Client: A tryptophan lies on one of the strands at this site, with a tyrosine nearby and a leucine-bearing helix further along. The target is a head-tail adaptor protein from Actinomadura, or possibly one domain of it.

Its sequence is: MGNPVGAVMGLLAATLGPDSLTVIQPGPTDAHGDPAGPDARALVAGCQVQPAGSTENNDSGDTVTTRMRVYAPAYAPVTATSRIEWNTLPWDVEGEPQVWPGPTGAPHHMEFVIVRTTG

The starting design, a 68-residue minibinder, is: SELLKLLIKAAEDSIYTISFFTQKYIEEVKSGKPIPKVLDSNLKTVLRDTKKLKIALKLIEETIKKMQ

Computed backbone of the complex, before any changes:
Amino acid sequence: MGNPVGAVMGLLAATLGPDSLTVIQPGPTDAHGDPAGPDARALVAGCQVQPAGSTENNDSGDTVTTRMRVYAPAYAPVTATSRIEWNTLPWDVEGEPQVWPGPTGAPHHMEFVIVRTTG
Amino acid sequence: SELLKLLIKAAEDSIYTISFFTQKYIEEVKSGKPIPKVLDSNLKTVLRDTKKLKIALKLIEETIKKMQ
């Protein structure tokens, strides 16, 4: 028989999946648009990252935009201006993160898309 | 008790997650180009949370018995 409090904490901690992200909020800039302070960084565990497709832009050359869908705990500090580090690569948030309510109406999880362009 | 409240919350979260990701699985199957990795991830999440629900319910039952 295990520790009941520890068992409950384990159940809650493994909410959505095994992925971890670093959420980066851009630091301030000066009047010239240059950095004037550090970015804020937060680790968010318990996420699930899934493929969401890729597109190729042929208008001016071969570029590929890779999209991943992220399900994260509702408390994740992700906004439309956040940057994400995942899989040792930088990603941008596409659009506004969506918070999904649970059965009681309280926030349950967050869903958003991250994108990376190569080419 | 506070333990019982936490266990009920865990059970409710598992039920919600099972339902949500089952629906996401169905949507992906109905799409014109389902992504196998997405189907696999959604199903694995449903199965994982089914196990979480079973554990939560067992612990709830045990906790109620101890309160008697």
């Amino acid at each position: 028989m295990g520790n009941p409090v520890g068992a409950v904490m384990g159940l809650l901690a493994a909410t959505l999946g095994p992925d971890s992200l670093t959420v980066i909020q851009p630091g301030p800039t000066d009047a010239h648009g240059d950095p004037a302070g550090p970015d804020a960084r937060a680790l968010v565990a318990g996420c699930q990252v899934q493929p969401a497709g890729s597109t190729e832009n042929n208008d001016s050359g071969d570029t590929v935009t890779t999209r991943m869908r992220v399900y994260a705990p509702a408390y994740a500090p992700v906004t439309a201006t956040s940057r994400i580090e995942w899989n040792t690569l930088p990603w941008d948030v596409e659009g506004e993160p969506q918070v999904w309510p649970g059965p009681t109406g309280a926030p349950h999880h967050m869903e958003f898309v991250i994108v990376r362009t190569t080419g | 008790s506070e333990l019982l409240k936490l266990l009920i919350k865990a059970a409710e979260d598992s039920i919600y997650t099972i339902s949500f990701f089952t629906q996401k699985y169905i949507e992906e199957v109905k799409s014109g180009k389902p992504i196998p990795k997405v189907l696999d991830s959604n199903l694995k999440t449903v199965l994982r949370d089914t196990k979480k629900l079973k554990i939560a319910l067992k612990l709830i039952e045990e906790t109620i018995k101890k309160m008697q």

Consultant: Every structure and binding change we discuss is a computer prediction, with no experimental observation behind it. Two binder helices meet the target, joined by a loop that also makes contact. Each mutant is compared with the template, meaning the best design so far.

Client: Take K52M. On the binder's second helix, K52 lies against target L11 and hydrogen-bonds to the backbone of L11 and A14. What does methionine do there?

Consultant: Predicted affinity falls, so the template stays. Methionine still touches L11, but the backbone bonds disappear, as does a salt bridge from binder K24 to target E111. Lysine's amino group can donate hydrogen bonds to backbone carbonyls, and methionine probably suffers for having no equivalent.

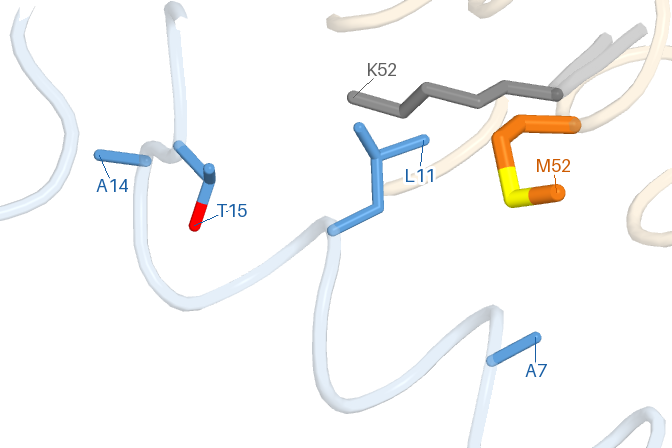
K52M near target L11, A14 and T15, with the old side chain gray, the new one orange and target residues blue. These views use one predicted model apiece and draw its polar contacts as dashes; a bond that most other predictions lack is treated as absent in the text.

Client: And K52L, replacing that same link to target L11 and A14 with a branched side chain?

Consultant: It is a poorer predicted binder and is set aside. Leucine keeps the L11 contact without the hydrogen bonds. The K24 salt bridge goes too, along with contacts from binder Y16 to target P101 and binder F20 to target W100. Nonpolar bulk alone seems insufficient here.

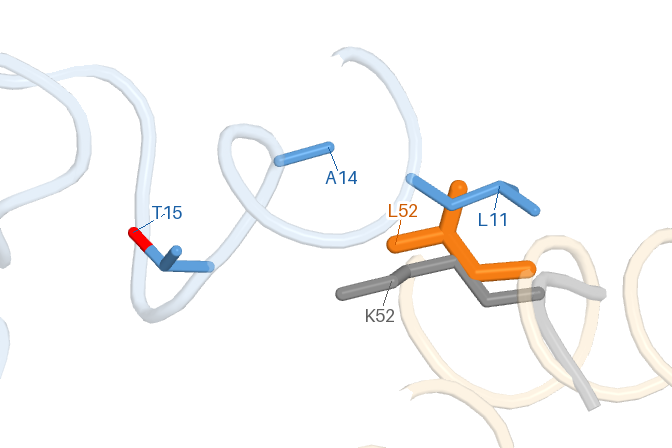
K52L beside target L11, A14 and T15.

Client: Further down that helix, E62 only grazes target M1. What about E62D?

Consultant: The modelled interface deteriorates, and glutamate stays. Aspartate makes no lasting target contact. Elsewhere, binder K9 picks up target L12 while binder V38 loses target P51. The faint original contact does not readily explain the outcome.

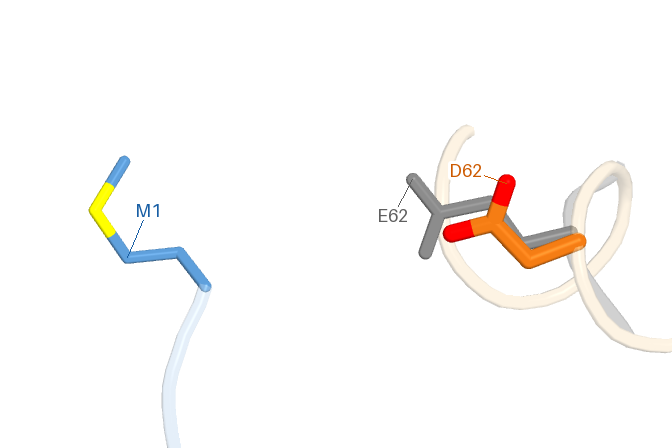
E62D with target M1.

Client: On the first helix, binder E12 has no consistent contact with the target. How does E12Q fare?

Consultant: Predicted affinity is essentially unchanged, and the substitution is not kept. Glutamine just brushes target P103. The negative charge appears to matter little at this edge position.

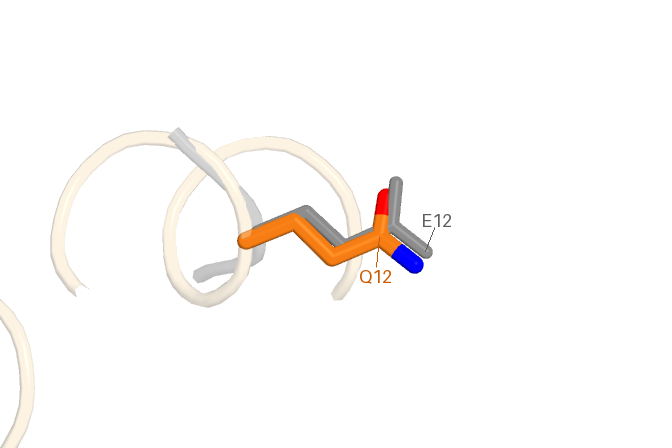
E12Q, with no target residue near enough to be drawn.

Client: Its neighbor, binder D13, lightly touches target L12 and H108. What happens with D13E?

Consultant: The modelled interaction gets stronger, and this mutant becomes the template. Glutamate hydrogen-bonds to H108, and binder I35, in the loop, gains a contact with target A52. The charge is the same, so the extra methylene probably helps by bringing the carboxylate within reach of the histidine.

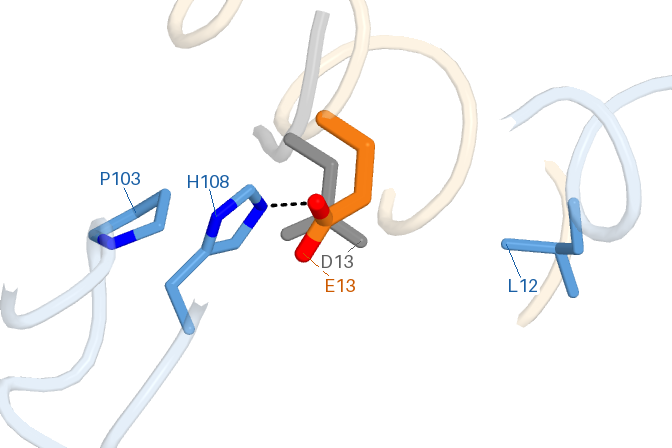
D13E among target L12, P103 and H108.

Client: In this template, K52 rests on target L11 and bonds to its backbone. What does K52A give?

Consultant: A poorer predicted binder, so lysine remains. Alanine still touches L11 but cannot make the side-chain hydrogen bond, and binder I35 loses target P51 and A52. As with the larger nonpolar replacements, the missing donor is the likely cost.

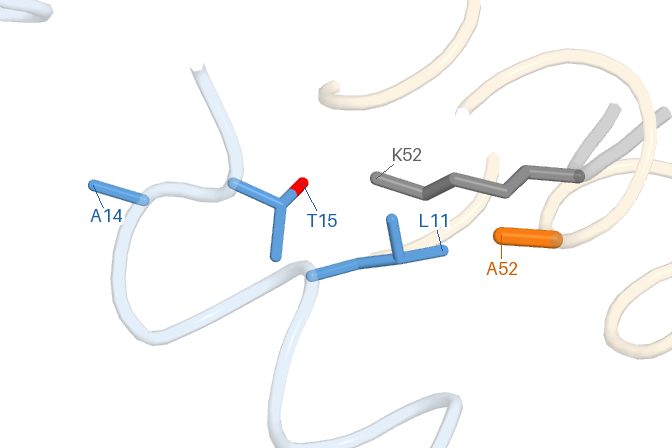
K52A alongside target L11, A14 and T15.

Client: Binder V38, early in the second helix, sits against target Q50 and P51. What about V38N?

Consultant: Predicted affinity falls sharply, and the template keeps valine. Asparagine still meets Q50 and even hydrogen-bonds to the P51 backbone, but it gives up the close fit against the proline, and binder I35 loses target A52. A proline ring presumably suits a nonpolar partner, and a new hydrogen bond need not repay the cost of stripping water from an amide.

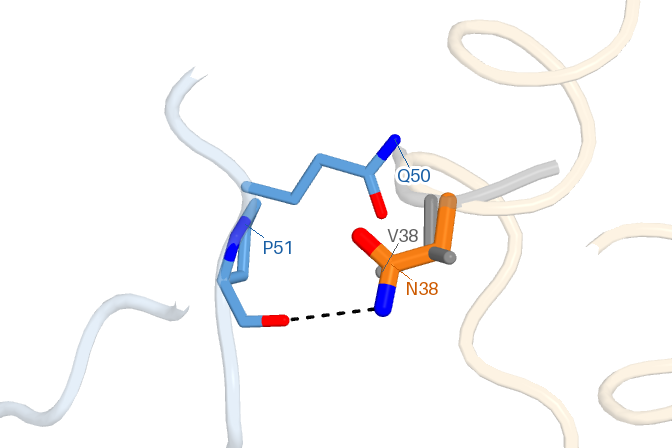
V38N next to target Q50 and P51.

Client: Binder I55 also leans on target L11. How does I55E behave?

Consultant: The modelled interaction gets weaker, so isoleucine stays. Glutamate still reaches L11, and binder L6 and K9 gain contacts on the target helix, but K52 loses its backbone bond and I35 loses target A52. A carboxylate is probably ill suited to covering a leucine.

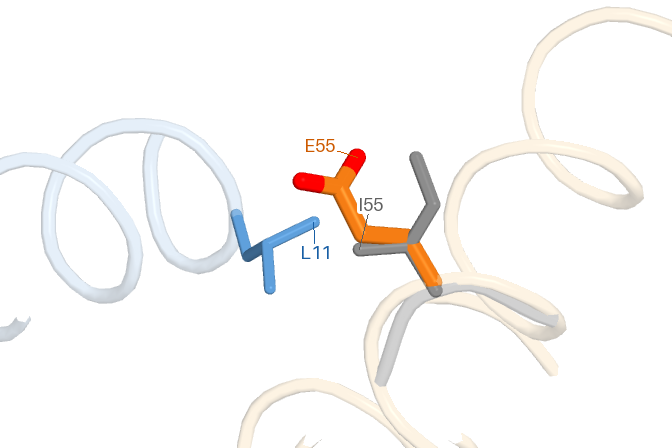
I55E against target L11.

Client: Binder T17, on the first helix, makes no stable target contact. What does T17V do?

Consultant: The modelled interface improves, making this the new template. Valine itself only skims target H108, but binder L6 and K9 now touch target L12, and binder E12 meets target P103. Exchanging a hydroxyl for a methyl may let the helix settle more closely, though valine's own contact explains little.

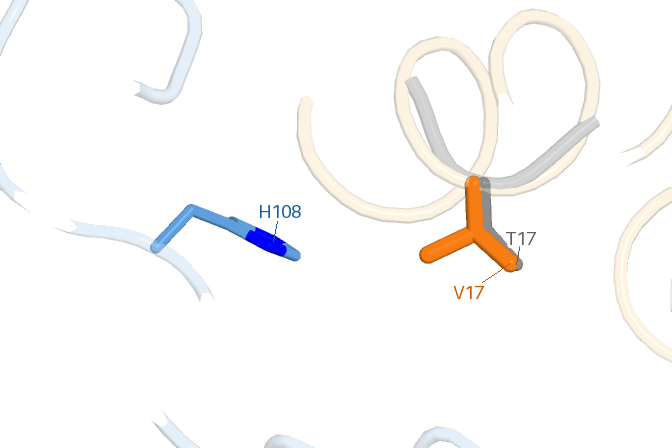
T17V near target H108.

Client: Binder Y16 hydrogen-bonds to the backbone of target P101 and lies against P101, G102, P103, H108 and H109. What about Y16D?

Consultant: That mutant is a much poorer predicted binder and is dropped. Aspartate retains G102, P103 and H108 but loses P101 and H109. Nearby, binder E13 loses its bond to H108 and E12 leaves P103, although binder R48 gains a bond to the target A14 backbone. Tyrosine offers both a broad ring and a hydroxyl donor, and a short acid can probably replace neither.

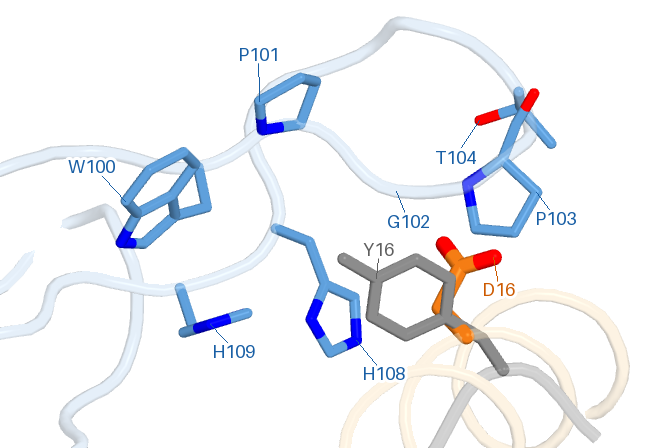
Y16D with the target stretch from W100 to T104, plus H108 and H109.

Client: On the second helix, binder S41 touches target Q50. How does S41M turn out?

Consultant: Predicted affinity rises, and methionine is carried into the template. It spans both Q48 and Q50 on the target strand. Binder K52 also gains a bond to the target A13 backbone, while binder L6 loses target L12. Glutamines have nonpolar stems beneath their polar tips, and a long, flexible side chain likely covers these better than serine can.

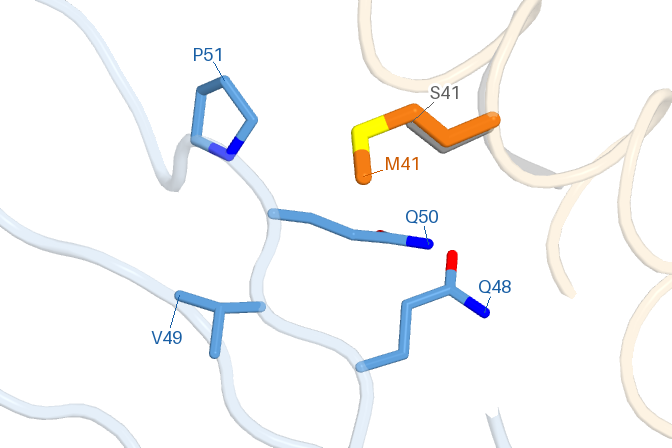
S41M beside target Q48, V49, Q50 and P51.

Client: K52 now bonds to the backbone of target L11 and A13 while still lying on L11. What does reversing the charge with K52E do?

Consultant: The modelled interface deteriorates, and the template is unchanged. Glutamate touches L11 but makes neither bond. Binder I55 also loses L11, and binder E12 loses target P103. A carboxylate cannot donate to carbonyls, so all the replacements here point to the same inference, that the lysine's amino group matters.

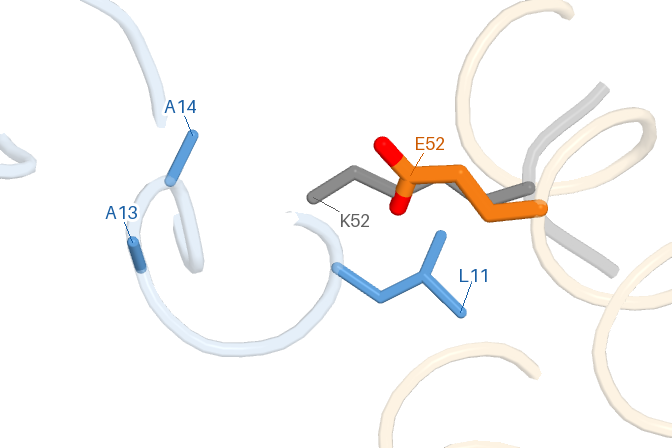
K52E near target L11, A13 and A14.

Client: Binder F21, on the first helix, rests against target Y71. What about F21M?

Consultant: The modelled interaction gets far weaker, so phenylalanine is retained. Methionine still contacts Y71, and the only contact lost elsewhere is binder E12 with target P103. That hardly explains so large a drop. Possibly a rigid aromatic ring fits against the tyrosine in a way that a flexible chain cannot.

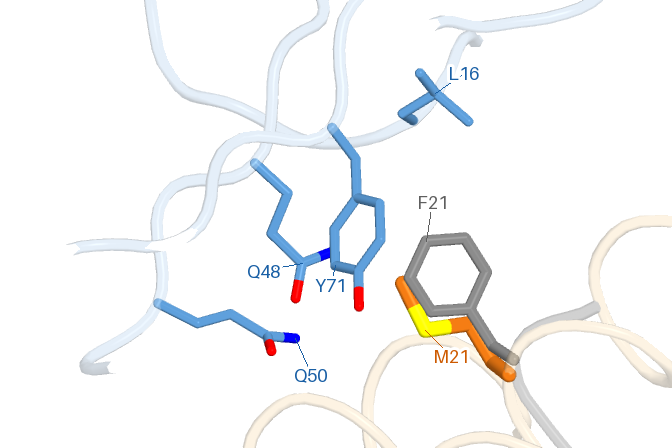
F21M among target L16, Q48, Q50 and Y71.

Client: One turn along, binder K24 lies on target Y71 and forms the salt bridge with E111. How does K24H compare?

Consultant: Predicted affinity drops steeply, and lysine stays. Histidine makes only glancing contact with Y71 and E111, and binder F20 loses target W100. Being shorter and mostly uncharged at neutral pH, histidine likely cannot both cover the ring and pair with the acid.

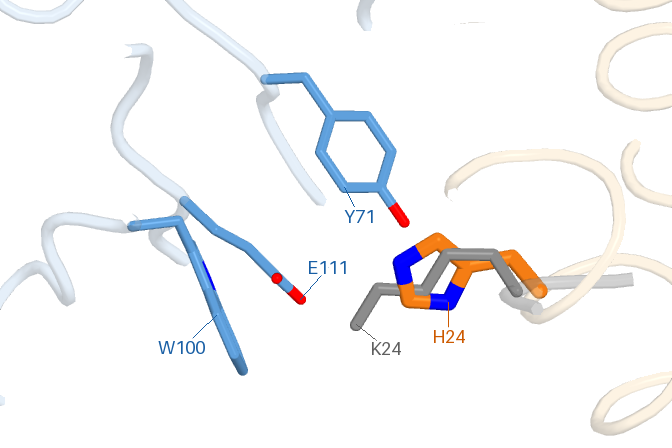
K24H with target Y71, W100 and E111.

Client: Near the binder's N terminus, L6 currently touches target V8. What does L6H do?

Consultant: It is about as good a predicted binder as the template, which stays in place. Histidine just grazes target M9. Binder L3, L7 and A10 lose their contacts with the target helix, while binder K52 and I55 gain target L12. This end seems able to rearrange at little net cost.

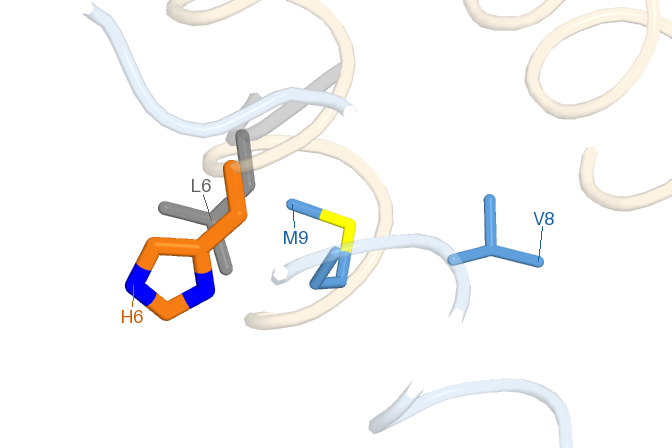
L6H near target V8 and M9.

Client: Binder L7 lies against target V8 as well. And L7M?

Consultant: The modelled interaction holds roughly steady, and leucine is kept. Methionine preserves the V8 contact, and binder L3 picks up target V5. Either nonpolar side chain appears adequate here.

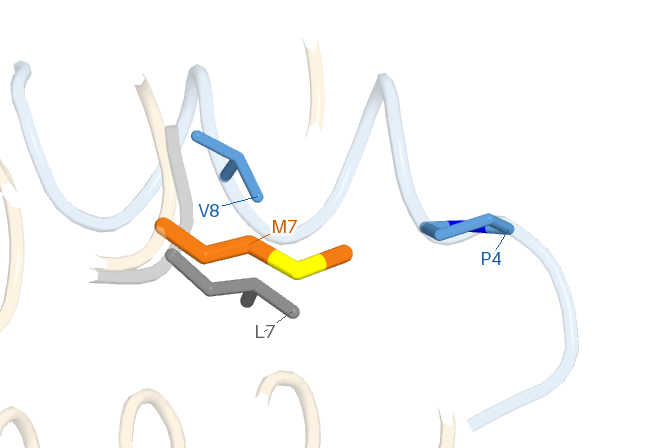
L7M beside target P4 and V8.

Client: Binder D49, on the second helix, has no persistent target contact. What happens with D49N?

Consultant: Predicted affinity rises, and the mutant takes over as the template. Asparagine hydrogen-bonds to the backbone of target T15. Binder E13 now bonds to T15 too, binder V17 rests against it, and binder F21 reaches target L16. An amide can donate a hydrogen bond where a carboxylate cannot, which may help seat this target loop against both binder helices.

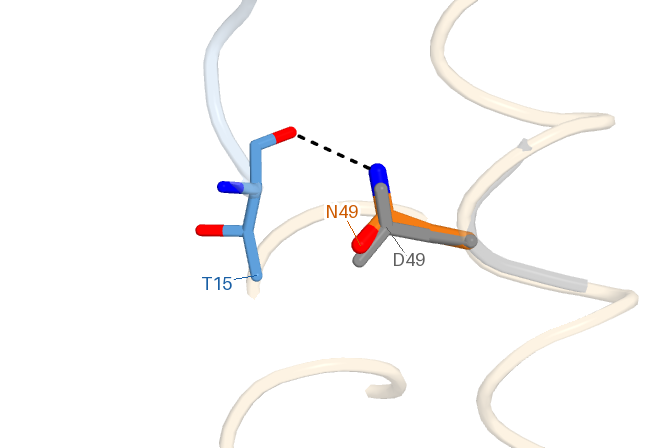
D49N next to target T15.

Client: Binder E12 lies against target P103 in this template. What about E12D?

Consultant: Predicted affinity stays about level, so glutamate remains. The shorter aspartate hardly reaches P103. Together with the glutamine result, this suggests that neither charge nor length matters much here.

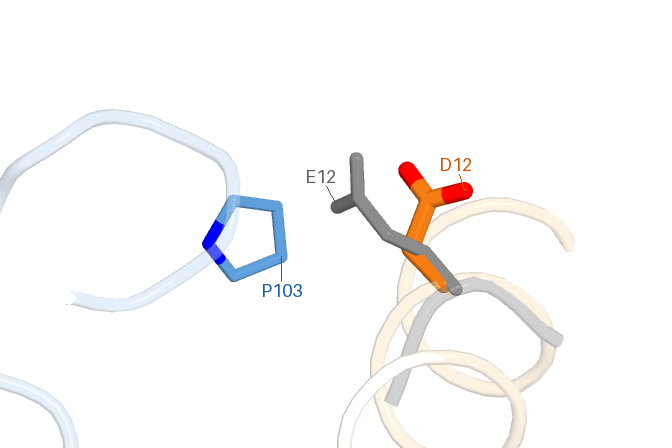
E12D near target P103.

Client: Which design comes out best overall?

Consultant: The one carrying D13E, T17V, S41M and D49N. It is a far better predicted binder than the starting design, and its interface is modelled with confidence.

Its sequence is: SELLKLLIKAAEESIYVISFFTQKYIEEVKSGKPIPKVLDMNLKTVLRNTKKLKIALKLIEETIKKMQ

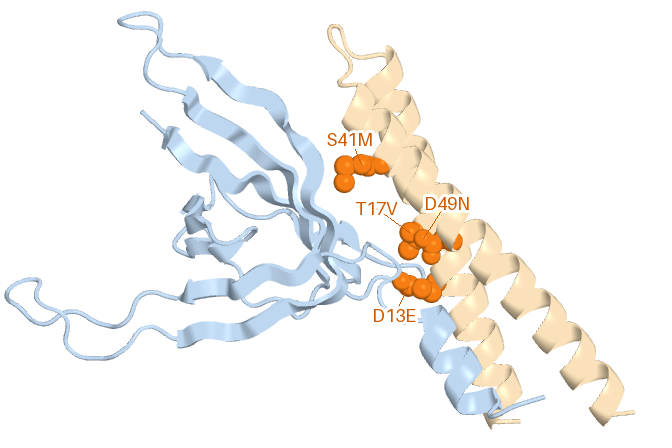
The whole final complex, with the target pale blue, the binder pale orange and the side chains that differ from the start as orange spheres.

Client: So what does this target want from a binder?

Consultant: On the binder's first helix, the predictions favor aromatic rings at 16 and 21, with tyrosine against the target's P101 to P103 stretch and phenylalanine against Y71. They favor a long positive side chain at 24 for target E111, glutamate at 13 to reach H108, and valine over threonine at 17. Binder F20 also covers target Y71, W100 and H109, though no substitution tests it.

On the second helix, they favor nonpolar side chains at 38, 41 and 55, facing target P51, the Q48 and Q50 pair, and L11 respectively. The exposed target backbone from L11 to T15 appears to want hydrogen-bond donors, supplied by asparagine at 49 and lysine at 52.

Binder positions 6, 7 and 12 tolerate the changes tried. The predictions argue against shortening E62, putting polar or acidic groups at 38 or 55, and removing the donor at 52. Above all, they disfavor giving up the valine at 38, the rings at 16 and 21, or the lysine at 24.